# Substitutions in an antibody Fv modelled against a Leptospira ferredoxin-type domain

The target was a 2Fe-2S ferredoxin-type domain-containing protein from Leptospira.

Target sequence: MGFKIHFPDLKRNIEVEDQETILDSSLNAGIDLAYSCRFGRCGVCKILLLSGKVEHLSLGKFSLTGEEKEEGFILACRSVPLSDLILPWTKKSPGNKS

Starting Fv, numbered sequentially along each chain: VH: QVQLVESGGGVVQPGRSLRLSCAASGFTFSKSDMHWVRQAPGKGLEWVAIIFYVRGDTYYADSVKGRFTISRDNSKNTLHLQMNSLRAEDTAIYYCARIPSPSENRDLYDAMDVWGQGTTVTVSS VL: QSVLTQPPSVSEAPRQRVTISCSGSSSDVEIDAVNWYQQFPGKAPKLLIYYNDQRLSGVSDRFSGSKSGTSASLAISGLQSEDEAYYYCAATVSTVDGYVFGGGTKLTVL

Backbone model:
């Protein structure tokens, strides 16, 4: 079972492969979400969830507080969709690459 | 059966290069993040590098940045570690290890459930 | 020196219980989702516990993990001579990009 993510700022929809993170599915679809560490430490992948629900993977989410979760923020590198989602997109520097 | 087998270790002089390989079988290699972990004689485990399966992003321990390059060839189910400018402190047994794909076990997301037997690299004059 | 601190060694008599601690090396090192590995001399490490307290399939229920705040523990009950090995905690931490292993703990069964 797959979910869809809508990015209104890009006028795009993508399909999320089963149990993949939002970051991985977006990158696979050619949507360059901001990221750096991929371990949940740096917070560069922090993004406001406009609609839908996610499961927060416990590993490495040091930069996301419980209050931020209640306000709708997620770490794209450590979140898995539980429904169809709507996410913003803004231009940011690409994540650290080597 | 899931298996990883390292090769390419040996004895080299400081400043030289070696290339390690890790042959994978029994699982979907192209959907697994892969690690190199090393262990110096009589010492503990030290993480060296990861390559993610999505986009092939790579990250390195500070001790090896700029000298080592992790890479993968999904068509041959092979992981590599190119080690340049070797130092005596790089002397170790080098293990490759996998994280299972999300569809195999999402709960093991950062846990390395399968390791190879290791290959020994000795850097000495 | 690792940012994850483990005692260098622990020992206990057969059939008793032992715990091995794993904690951040300073107050600003936060840890999450701790994994535990067992390593016999001359062998590759083997995953025992993942995500703080989940046993990998096939691992004896004598092994258990826990996490409380800034520290994690591996407990081994009913100690047997075949439990003599090195034990490593591993995690992502708030202060390092990448994966971190603790320094390892040698378990001796007396």

All structures and binding effects were predicted from computer models, and none was measured.

## 1. Light-chain V96L + D97E

In CDR-L3, Val96 grazed target Arg41 and Asp97 formed a salt bridge with it. Predicted binding was weaker than for the starting design, which remained the running best. No reliable pose emerged, so the effects of the two larger side chains could not be separated.

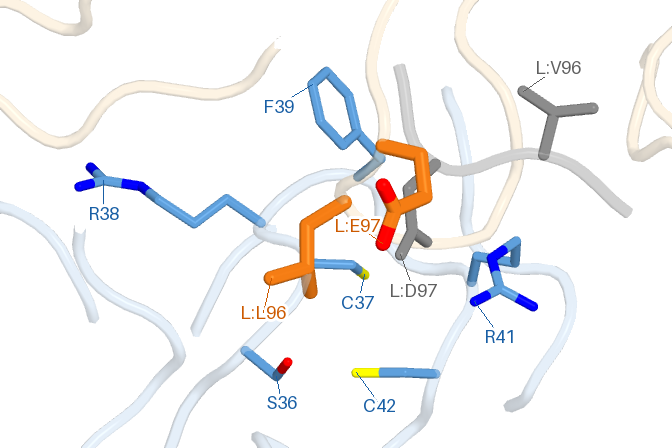
Light-chain V96L + D97E, overlaid on the earlier pose near target Phe39 and Arg41, with old side chains gray, new ones orange and target residues blue. Throughout, dashed lines are the polar contacts of just the one model drawn; the discussion ignores those that don't recur across predictions.

## 2. Light-chain T92I

Thr92 in CDR-L3 lay against target Phe39 and Leu59. With isoleucine, binding was expected to be much stronger, and this variant became the running best. Ile92 touched Phe39 but not Leu59, while heavy-chain Tyr109 exchanged target Thr21 for Val80 and a hydrogen bond to Gln19. A fully nonpolar side chain probably suited the Phe39 ring better.

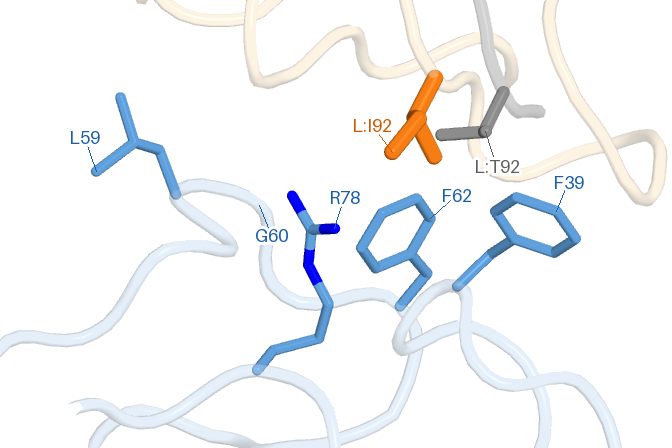
Light-chain T92I with target Phe39, Leu59 and Arg78.

## 3. Heavy-chain F52D

Phe52 in CDR-H2 rested on target Arg38 and Phe39. The models suggested that aspartate greatly weakened binding, and it was rejected. No dependable pose was obtained, but a short, charged group would plausibly cover these residues poorly, despite the neighbouring positive charge.

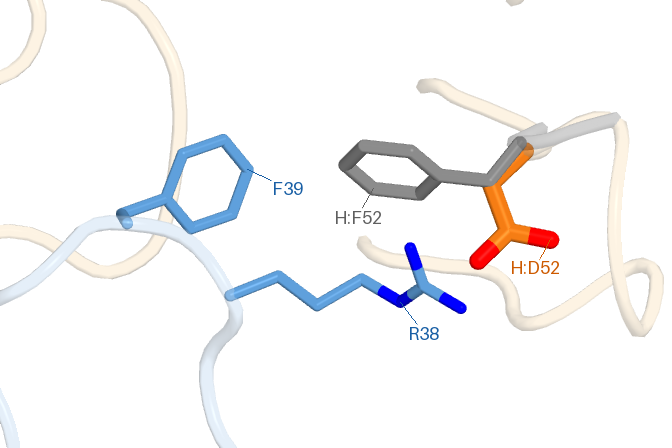
Heavy-chain F52D, overlaid on the earlier pose, with target Arg38 and Phe39.

## 4. Heavy-chain Y109E

Tyr109 in CDR-H3 hydrogen-bonded to target Gln19 and also touched Leu57 and Val80. Glutamate appeared to hurt computed binding, so tyrosine stayed. Glu109 kept Leu57 and formed a salt bridge with target Arg78, which apparently did not compensate for losing Gln19 and Val80.

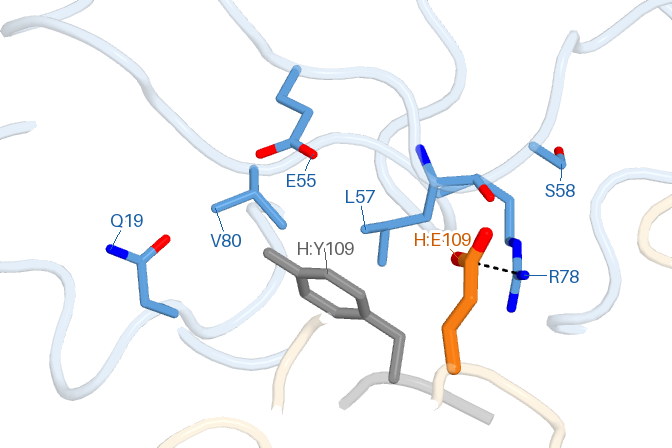
Heavy-chain Y109E with target Gln19, Leu57, Arg78 and Val80.

## 5. Light-chain G98P

Gly98 in CDR-L3 made only marginal contact with target Phe39. Predicted binding fell below that of the running best, and glycine was retained. Pro98 pressed against Phe39, but light-chain Ser94 and Asp97 lost their bonds to target Arg41, and heavy-chain Tyr109 its hydrogen bond to Gln19. Proline's restricted backbone may have distorted the loop.

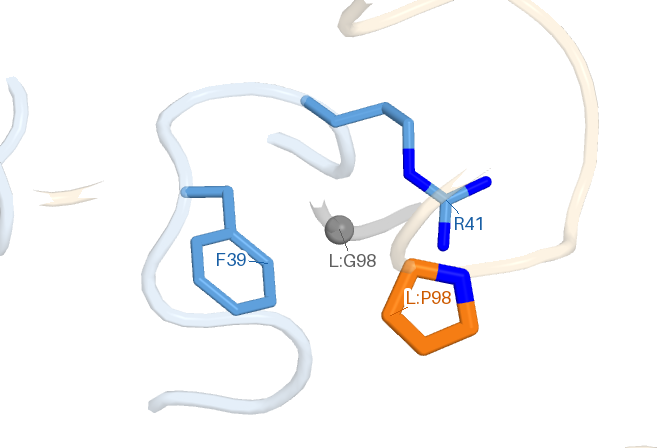
Light-chain G98P with target Phe39 and Arg41.

## 6. Heavy-chain Y53K + light-chain S94G

Tyr53 in CDR-H2 hydrogen-bonded to target Glu20. Ser94 in CDR-L3 touched target Phe62 and bonded to Arg41 through its backbone. With both substitutions, binding was expected to improve, and the pair joined the running best. Lys53 formed a salt bridge with target Asp24, while Gly94 only brushed its former partners. The new charge pair could explain the gain, although neither substitution was tested alone.

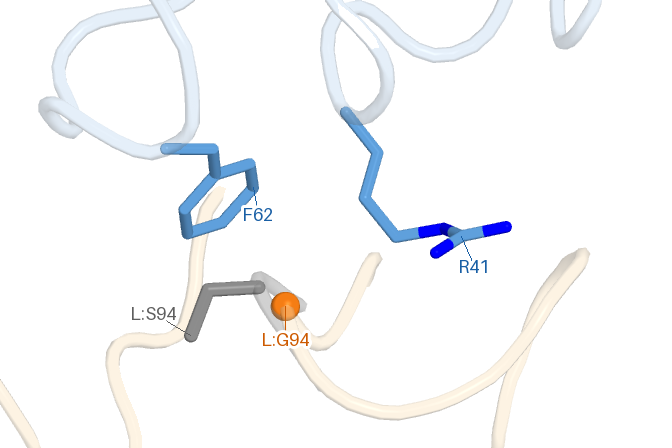
Light-chain S94G with target Arg41 and Phe62.

## 7. Light-chain I31N + Y51S

Ile31 in CDR-L1 had no persistent target contact. Tyr51 in CDR-L2 touched target Leu57 and hydrogen-bonded to the His56 backbone. Modelling suggested that the pair weakened binding, and it was dropped. Asn31 bonded to the backbone of target Lys61 and Phe62, but Ser51 lacked a lasting partner. The pose shifted, and heavy-chain Tyr59 lost its packing with target Cys37, Arg38 and Phe39. These losses probably outweighed the new bonds.

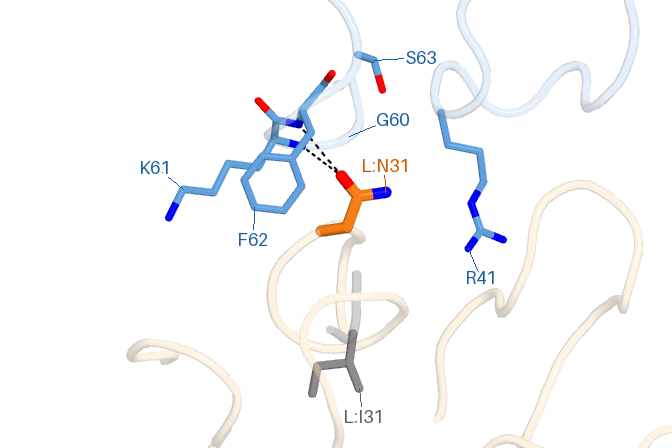
Light-chain I31N near target Gly60, Lys61 and Phe62, with the old binder overlaid on the new pose.

## 8. Heavy-chain F52L

Phe52 still covered target Arg38 and Phe39. Leucine was predicted to harm binding severely and was not kept. Leu52 contacted only Arg38, and the pose moved, costing heavy-chain Val54 and Asp57 some contacts while others formed elsewhere. Together with F52D, this suggested that the site needed a broad aromatic ring and that hydrophobicity alone was insufficient.

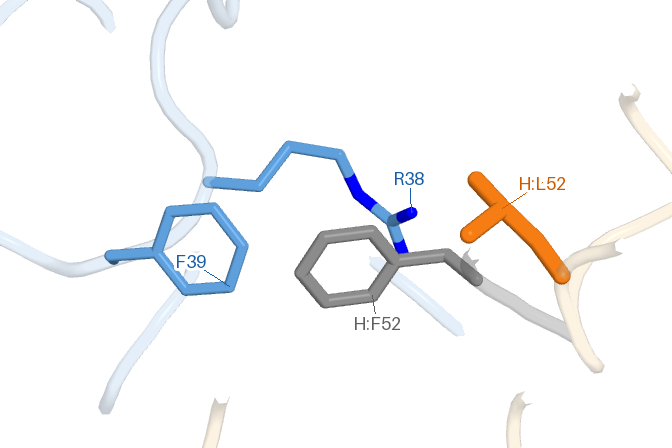
Heavy-chain F52L with target Arg38 and Phe39.

## 9. Light-chain D97K

Asp97 was salt-bridged to target Arg41. Computed binding was far weaker with lysine, leaving the running best unchanged. Lys97 found no stable partner. Charge reversal removed the bridge and may have added repulsion, which new packing elsewhere apparently could not offset.

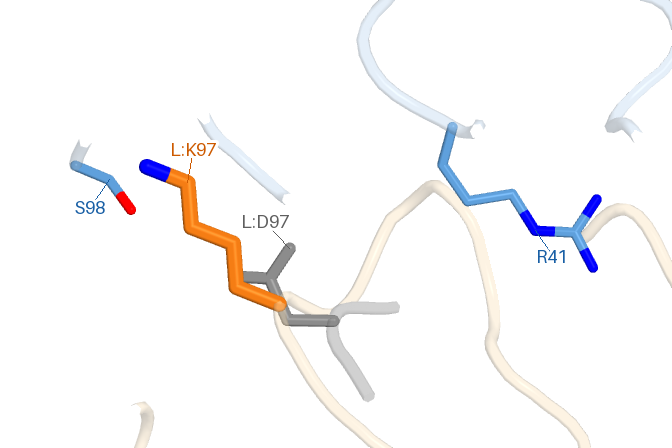
Light-chain D97K with target Arg41 and Ser98.

## 10. Heavy-chain D110I

Asp110 in CDR-H3 formed a salt bridge with target Arg78. With isoleucine, binding was expected to be much poorer, and the variant was discarded. Its pose was uncertain, but a nonpolar side chain would presumably deprive Arg78 of its countercharge.

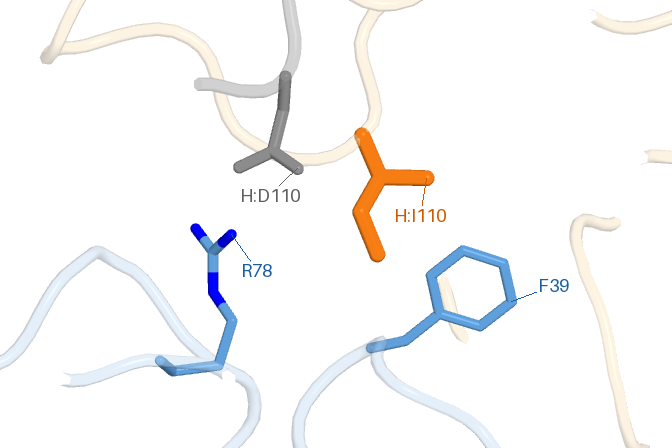
Heavy-chain D110I with target Phe39 and Arg78.

## 11. Heavy-chain S101T + D107Y

In CDR-H3, Ser101 had no consistent target contact, and Asp107 sat near the similarly charged target Glu55. The models suggested that the pair strengthened binding, and both were carried forward. Thr101 remained unengaged, while Tyr107 lay against Glu55. Relief of charge repulsion was a plausible cause, though a contribution from Thr101 could not be excluded.

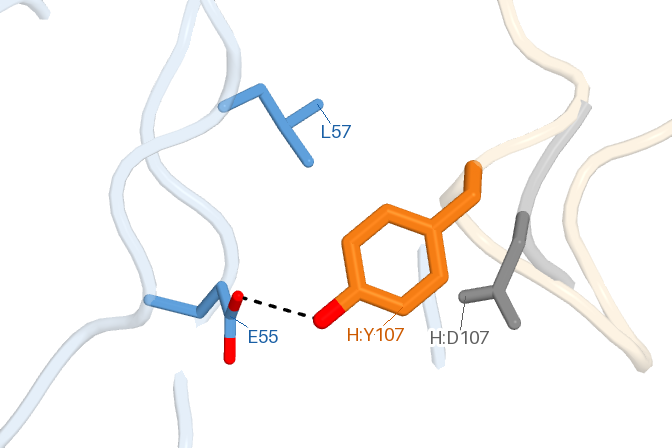
Heavy-chain D107Y with target Glu55 and Leu57.

## 12. Heavy-chain P102K

Pro102 in CDR-H3 touched target Gln19. Lysine appeared to help predicted binding and entered the running best. Lys102 made no lasting contact, but heavy-chain Ser103 gained a backbone hydrogen bond to Gln19, and heavy-chain Ile50 reached target Phe39. The benefit may have been indirect, with the loop settling differently once freed of proline.

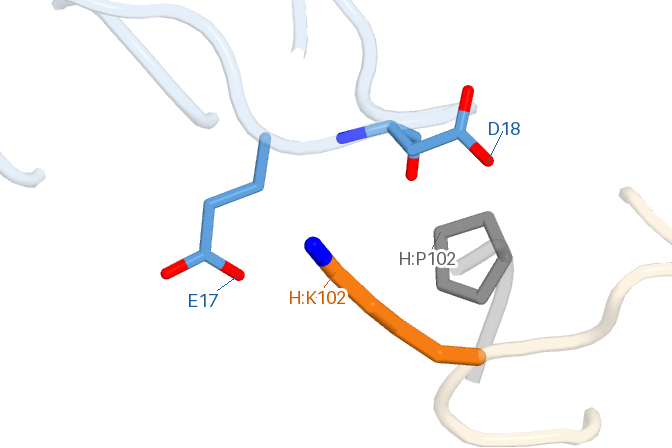
Heavy-chain P102K near target Glu17 and Asp18, with the old binder overlaid on the new pose.

## 13. Heavy-chain R106A + D110S

In CDR-H3, Arg106 and Asp110 formed salt bridges with target Glu55 and Arg78, respectively. Predicted binding was far below that of the running best, and neither substitution was kept. Ala106 contacted target Gln19 and Leu57, and heavy-chain Tyr107 hydrogen-bonded to Glu55, but Ser110 was unpartnered. Losing both bridges was the likely cause, although their shares were unresolved.

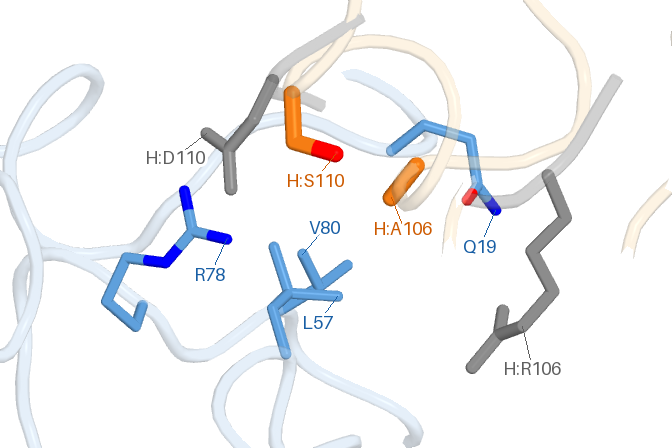
Heavy-chain R106A + D110S near target Gln19, Leu57 and Arg78, with the old binder overlaid on the new pose.

## 14. Light-chain I92R

Ile92 now lay against target Phe39 and Arg78, with its backbone bonded to Ser58. With arginine, binding was expected to be much worse, so isoleucine stayed. Arg92 touched Phe39 and Arg78 and hydrogen-bonded to the Phe39 backbone, but placed its positive charge beside Arg78. Repulsion probably contributed, along with lost contacts such as heavy-chain Ile50 with Phe39.

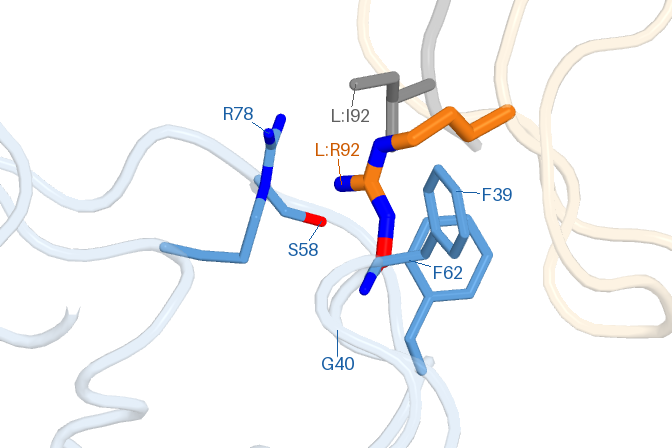
Light-chain I92R with target Phe39, Ser58 and Arg78.

## 15. Light-chain I92S

The same Ile92, bordering target Phe39, Arg78 and Ser58, was replaced by serine. Modelling suggested a large loss of binding, and the variant was rejected. Ser92 kept the backbone bond to Ser58 but reached neither Phe39 nor Arg78. Isoleucine's advantage over threonine, arginine and serine pointed to a need for nonpolar bulk.

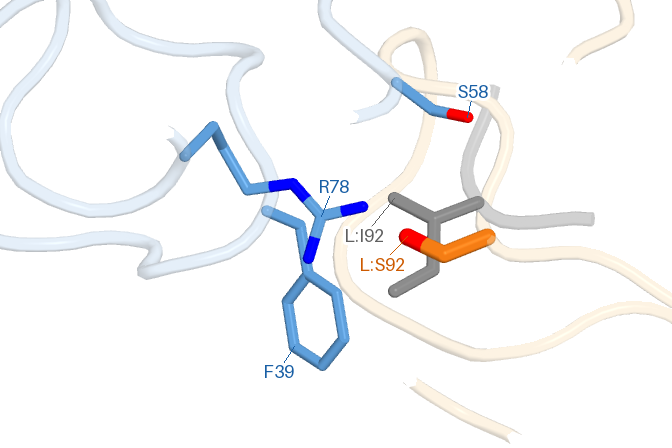
Light-chain I92S with target Phe39, Ser58 and Arg78.

## Final design and target preferences

The best design was variant 12, carrying heavy-chain Y53K + S101T + P102K + D107Y and light-chain T92I + S94G. It had a confidently modelled interface and was predicted to bind far better than the starting Fv.

Final sequence: VH: QVQLVESGGGVVQPGRSLRLSCAASGFTFSKSDMHWVRQAPGKGLEWVAIIFKVRGDTYYADSVKGRFTISRDNSKNTLHLQMNSLRAEDTAIYYCARIPTKSENRYLYDAMDVWGQGTTVTVSS VL: QSVLTQPPSVSEAPRQRVTISCSGSSSDVEIDAVNWYQQFPGKAPKLLIYYNDQRLSGVSDRFSGSKSGTSASLAISGLQSEDEAYYYCAAIVGTVDGYVFGGGTKLTVL

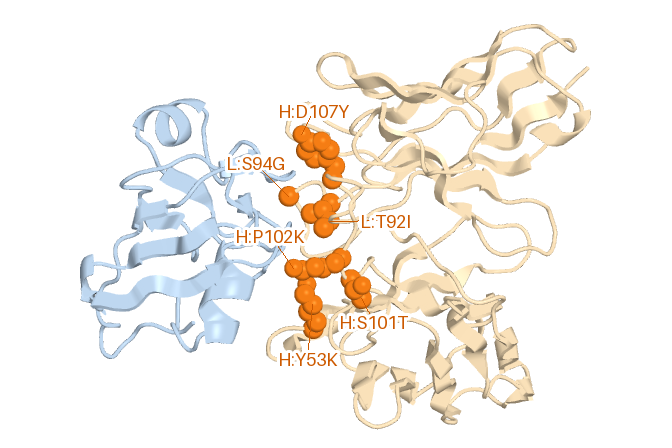
The final complex, with the target pale blue, the binder pale orange and side chains that differ from the start as orange spheres.

The predictions favored aromatic and nonpolar cover around target Arg38 and Phe39, especially phenylalanine at heavy-chain 52 and isoleucine at light-chain 92, alongside heavy-chain Ile50 and Tyr59. They also favored tyrosine at heavy-chain 109, spanning target Gln19, Leu57 and Val80.

Around these contacts, they favored complementary charges: light-chain Asp97 opposite target Arg41, and heavy-chain Asp110 opposite Arg78. Heavy-chain Lys53 opposite Asp24, Arg106 opposite Glu55 and a neutral residue at 107 were supported only by paired substitutions. The salt bridges from heavy-chain Arg55 and Asp57 to target Asp32 and Arg38 were untested.

The predictions argued against positive charge beside target Arg41 or Arg78, proline at light-chain 98 or heavy-chain 102, and giving up broad aromatic or nonpolar contact for an isolated polar bond.